A helical minibinder against a DinB-like protein from Dehalogenimonas

The target was a DinB-like domain-containing protein from Dehalogenimonas, possibly a single domain of it, and the starting design was a minibinder of 75 residues. All structures and effects on binding described here came from computation, not from experiment.

Target sequence: MNSLKKKLLLDSFVAAPDQLESALKSIDLKIVDWKPGQGEWSVRQVVFHVVDGEANYYLRIRKAIAEPGGTVIAYDQNKWTDHFDYPGRSIEEGLRLFRLLRTSTYQLMAQLPDSAWANTVQHSERGTLTLENLLNGTESHVLEHLRQIQDNVTRFANR

Starting design: MPDYTLLELEAMARQYLILFVDGDGGEDEFYRFYRYLSSSRSSPARQIKRYIEDLLEDYFKTNGSAKRRFERFVN

Predicted complex (target, then binder):
């Protein structure tokens, strides 16, 4: 992996907990459970989807490092969001869990030799993924949902 | 366009720099962002423009093709 790209991805990875906290700090509690439309997620649902996604990437990244060639499992994010009812769950607790999952994974990745980034896993739906692909996936996932949170705020203001 | 915070611009800079480094059709988004920073008078925009330029200066030492593409755009 290009050394600049690796630096940018790792810097983005470790910055994400502060970015998520900052995005949520400015949000009025009355919009946290507001859904923008039929079949769309509230801010709280997006937050816990991000947390659960991070838990999945936590395991996939560790598998790619320690057990290259191993299998990682897809999950159905809609079923998780539907079954893991989030009313009553604390966004502050979710943020703490997200930060711990990501900080622990960052400490592991930050010291890897360059050769480790070509390690692969077999994803049940996406096929062969490198550790670099997994890092790209974690960055894209969190940044997409940060934009979704901001979009919910904007749509609430314009309702 | 809303005024972006330093934290937001930093995140955007990393995203767009990755597109520039990958080179595969994403460079135009980076160039539009770089132009936005260059035309902005905000302190955060100036800081992030310098951040980008420092990273690219180092990157260009071993990536002459990327350097020529970037210089063609900014001139």

The binder lay across helices from the two ends of the target chain, mostly using its own first helix. Binder Leu17 and Ile18 rested on target Leu8, with Ile18 also touching Lys5 and Leu9. Binder Arg14 lay over target Leu8, Asp11 and Ser12, and binder Asp22 formed a salt bridge with target Lys5. Binder Leu7 met target Gln19, and binder Gln15 met target Leu143. Binder Val21, together with Leu55 and Tyr59 from the third helix, gathered around target Leu4.

With Q15E/L17T/D22Q, computed binding went down sharply. Binder Glu15 gained a salt bridge to target Arg147, while Gln22 had only a hydrogen bond to target Lys5 in place of the old salt bridge. The smaller, more polar Thr17 still touched target Leu8. Poorer nonpolar cover and the lost charge pair may both have mattered, but their effects could not be separated.

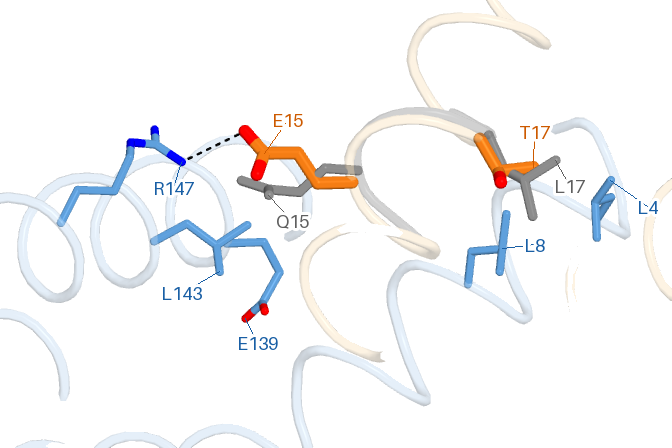
Q15E and L17T near target Leu8, Leu143 and Arg147, with old side chains in gray, new ones in orange and target residues in blue. Only one of the repeated predictions is pictured each time, with dashes for its possible hydrogen bonds; the discussion ignores those that don't recur across predictions.

Y59L lowered computed binding. Leucine kept the tyrosine's contact with target Leu4, but neighboring binder Leu55 lost touch with target Lys7. The broad aromatic ring may have seated the third helix better.

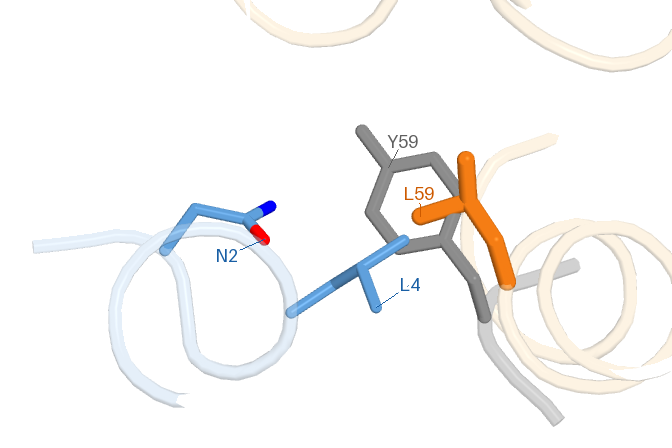
Y59L beside target Asn2 and Leu4.

The mutant R14L/L17V/D22T took computed binding far down, and no reliable bound arrangement emerged. It shortened two binder side chains that had lain on target Leu8 and removed the charge that paired with target Lys5. Any of these could have contributed.

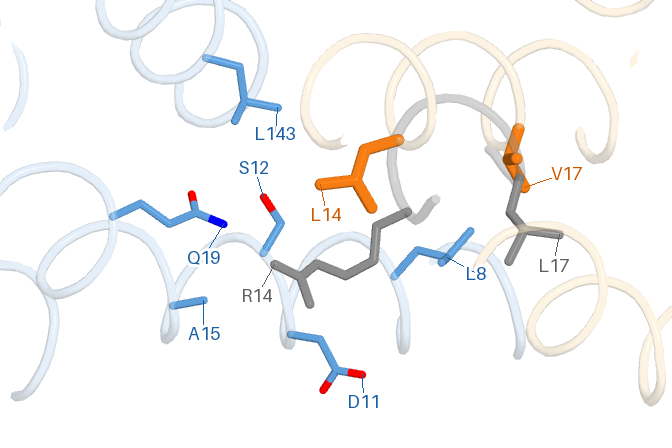
R14L and L17V with target Leu8, Asp11 and Ser12.

Q15H sent computed binding up. Like the glutamine, the histidine lay against target Leu143, but it also touched target Glu139 and formed a hydrogen bond to it. An imidazole offers both a flat face and a hydrogen-bond donor, which plausibly suited a spot where a leucine adjoins a carboxylate. This mutant became the working design.

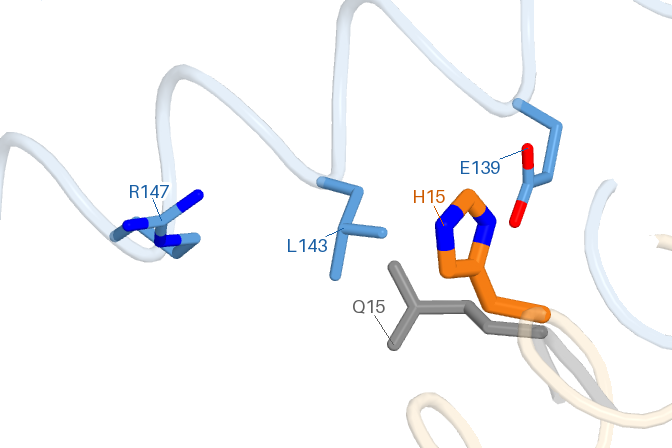
Q15H among target Glu139, Leu143 and Arg147.

Computed binding fell steeply with I18R. The arginine kept the isoleucine's contacts with target Lys5, Leu8 and Leu9, and added a hydrogen bond to target Asn136 and a salt bridge to Glu139. The new bonds probably could not repay the cost of drawing a charge out of water and placing it near leucines and a lysine.

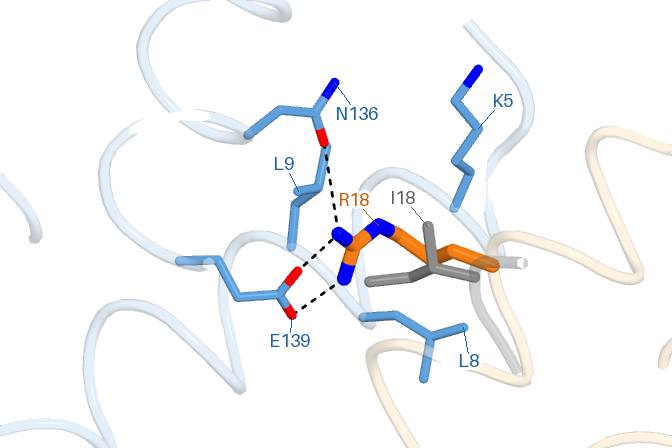
I18R with target Lys5, Leu8, Leu9, Asn136 and Glu139.

R14P left computed binding about level. Proline touched only target Leu8, giving up the arginine's contacts with Asp11 and Ser12, including a hydrogen bond to the serine. Elsewhere, binder Tyr16 and Tyr59 gained hydrogen bonds to target Arg147 and Asn2, respectively, while binder Asp22 came near the like-charged target Glu132. Gains and losses may have cancelled, although proline usually strains a helix. The arginine was kept.

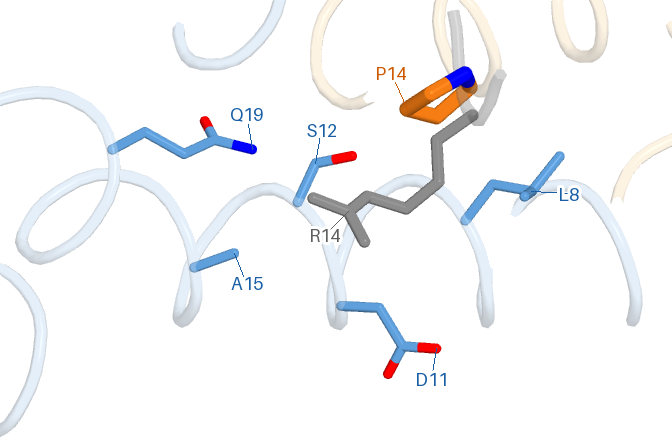
R14P facing target Leu8, Asp11 and Ser12.

Under D22N/Y51L/L55I, computed binding went down. Binder Asn22 held target Lys5 by a hydrogen bond instead of a salt bridge. Ile55 retained target Leu4 but lost Lys7, and Leu51 made no lasting contact where the tyrosine had grazed target Leu8 and Asp11. These small losses may have added up.

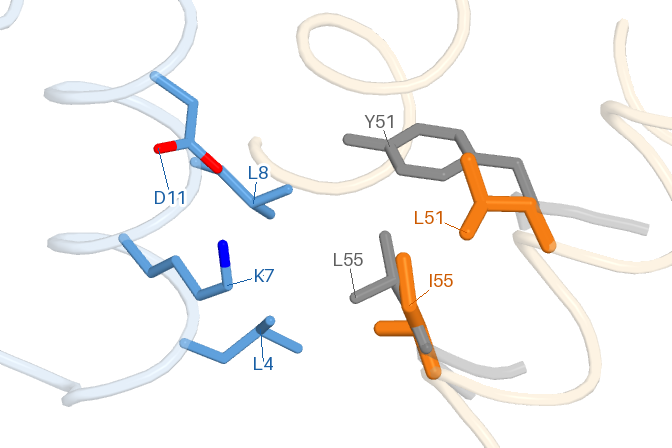
L55I and Y51L near target Leu4, Lys7, Leu8 and Asp11.

R14A/D22M/Y59F brought a large drop in computed binding, with no dependable placement on the target. Binder Ala14 lacked the arginine's reach, Met22 could not pair with the charge of target Lys5, and Phe59 lacked the tyrosine hydroxyl. Since proline had been tolerated at binder position 14, losing the arginine was unlikely to be the whole explanation.

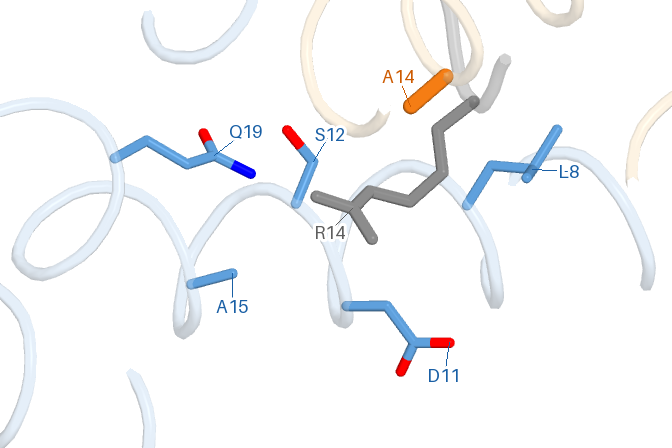
R14A opposite target Leu8, Asp11 and Ser12.

For R14V/I18Q/Y59H, computed binding went far down, and the position of the binder was uncertain. The substitutions put a polar amide where binder Ile18 had met target Leu8 and Leu9, and a smaller, more polar ring where binder Tyr59 had covered target Leu4. The result agreed with a need for nonpolar character at binder position 18, without isolating it.

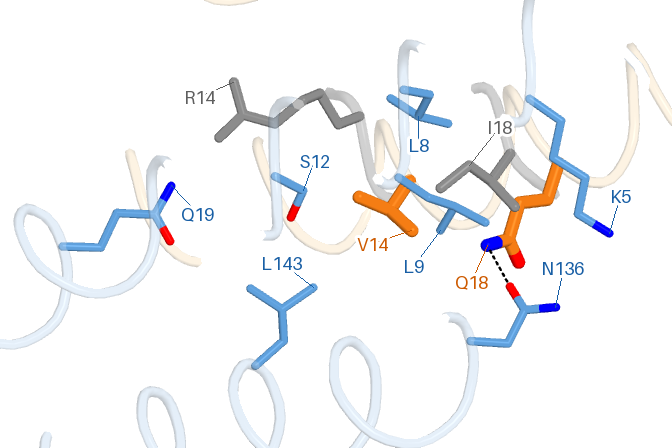
R14V and I18Q with target Lys5, Leu8, Leu9 and Ser12.

L7I made little difference to computed binding. In the working design, binder Leu7 only brushed target Asp18, Gln19 and Ser22. Isoleucine settled more closely on the latter two, but binder His15 lost its packing against target Glu139. The substitution was not retained.

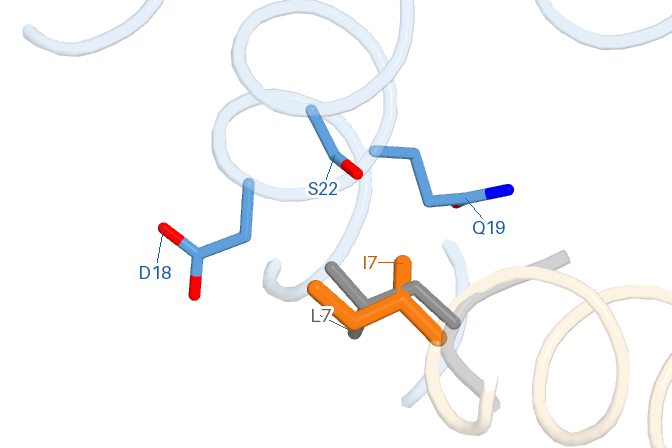
L7I beside target Asp18, Gln19 and Ser22.

E8L/R14H/G25P raised computed binding. Binder Leu8 reached target Leu146, whereas the glutamate had only skimmed Gln150. Binder His14 stayed on target Asp11 and Ser12, without the arginine's hydrogen bond or its contact with target Leu8. Binder Leu7 now lay firmly against target Asp18, Gln19 and Ser22, while binder Ile18 let go of target Lys5. Pro25, like the glycine before it, made no steady contact, though it may have stiffened the start of the binder's second helix. All three substitutions passed into the working design, with the credit unassigned.

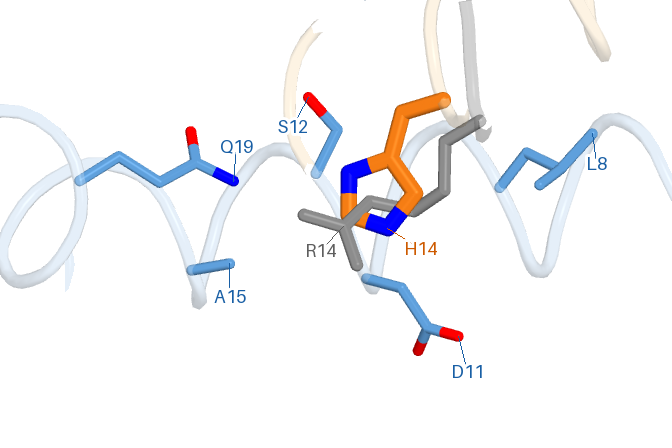
R14H over target Leu8, Asp11 and Ser12.

After L8S, computed binding held roughly steady. The binder's serine lost the contact with target Leu146 and found no lasting replacement. That leucine pairing therefore seemed dispensable, and the preceding gain may have come from removing the glutamate, from His14 or from Pro25. The working design kept its leucine.

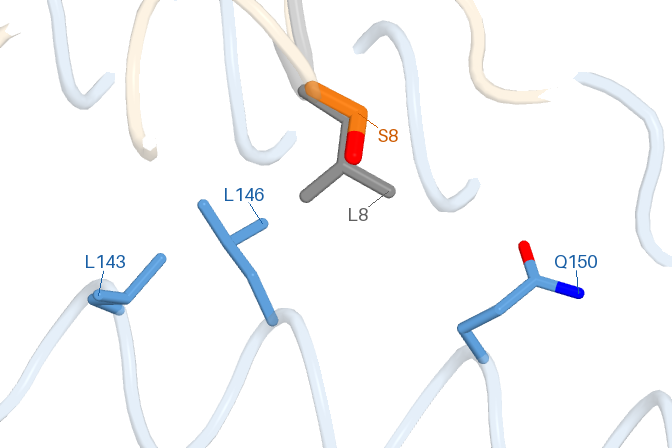
L8S near target Leu143, Leu146 and Gln150.

Computed binding dropped heavily with L8Q/L17R/D22E, which gave no trustworthy complex. Binder position 8 had just tolerated a polar residue, and Glu22 preserved the negative charge, albeit on a longer side chain. The likeliest cause was Arg17, a charge where leucine had covered target Leu8, but it was not tested alone.

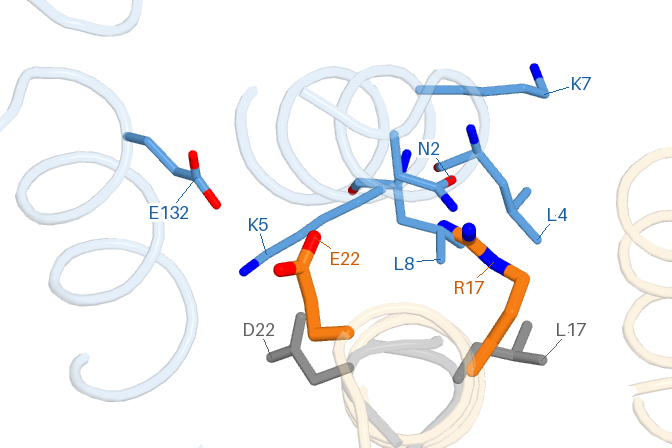
D22E and L17R, laid onto the earlier design's pose, near target Leu4, Lys5 and Leu8.

L17F drove computed binding well down. Phenylalanine kept the contact with target Leu8 and also reached Leu4, but the rest of the helix rearranged its contacts. Binder His14 left target Asp11 for Leu8 and a hydrogen bond to Ser12, and binder Tyr4 met target Gln150. Binder Leu7 lost target Asp18, and binder Glu10 lost a hydrogen bond to target Gln19. The ring was probably too bulky to fit without shifting the helix.

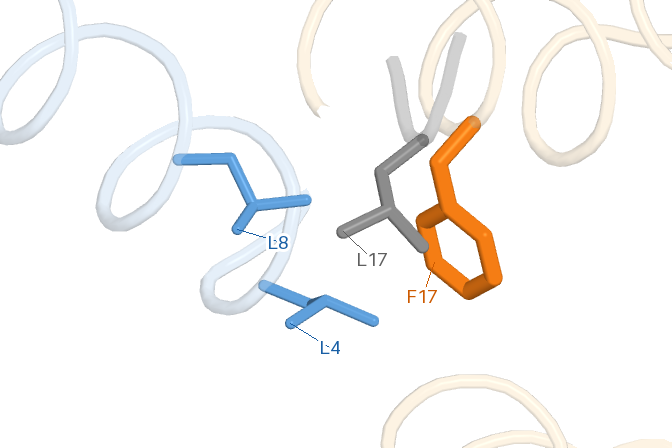
L17F against target Leu4 and Leu8.

With H15F, computed binding declined. The new ring lay on target Ser140 and Leu143 but could not keep the hydrogen bond to Glu139, a residue that binder Ile18 also ceased to touch. Binder Asp22 approached the acidic target Glu132. Added contacts from binder Leu8 to target Gln150 and from binder Ile18 to target Lys5 did not compensate, suggesting that histidine's polar nitrogen mattered as well as its ring.

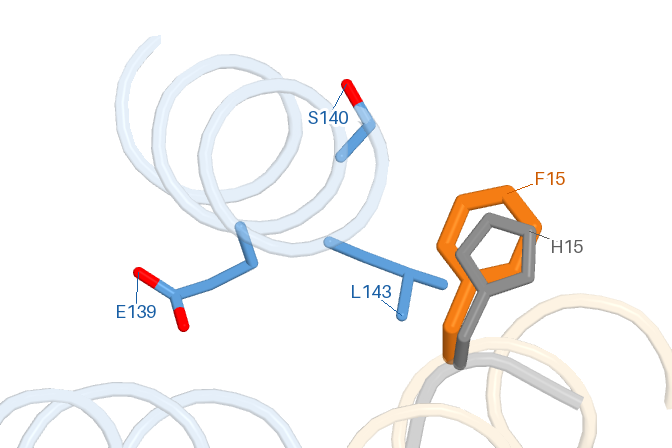
H15F with target Glu139, Ser140 and Leu143.

L7F left computed binding essentially unchanged. Phenylalanine kept target Gln19 and Ser22 but not Asp18. Binder Tyr59 gained packing against target Asn2, and binder Leu8 lost target Leu146. This end of the interface seemed to accept varied nonpolar shapes, and the leucine stayed.

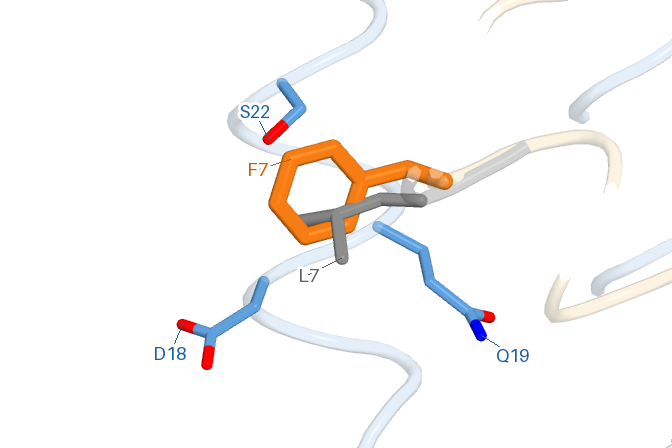
L7F near target Asp18, Gln19 and Ser22.

The best design overall carried E8L/R14H/Q15H/G25P. Its computed binding was far above that of the start, and its interface was predicted with confidence.

Final design: MPDYTLLLLEAMAHHYLILFVDGDPGEDEFYRFYRYLSSSRSSPARQIKRYIEDLLEDYFKTNGSAKRRFERFVN

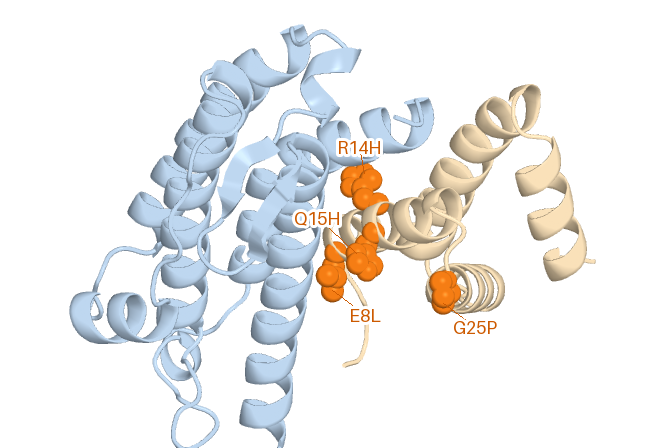
The final complex, with the target in pale blue, the binder in pale orange and the side chains that differ from the start as orange spheres.

For this target, the predictions favored a close-fitting aliphatic center, with binder Leu17 and Ile18 over target Leu8 and Leu9. Around target Leu4 they favored keeping binder Val21, Leu55 and an aromatic Tyr59, although the valine was never varied. At binder position 15 they preferred histidine, which could both rest on target Leu143 and hydrogen-bond to Glu139. Aspartate at binder position 22 remained the choice opposite target Lys5: every mutant replacing it lost computed binding, though always alongside other substitutions. Binder positions 7, 8 and 14 allowed more variety.

The predictions argued against an aromatic ring at binder position 17, a positive charge at 18, a ring without a hydrogen-bond donor at 15, and leucine in place of Tyr59. At positions 17 and 18 especially, they favored a good nonpolar fit over additional contacts.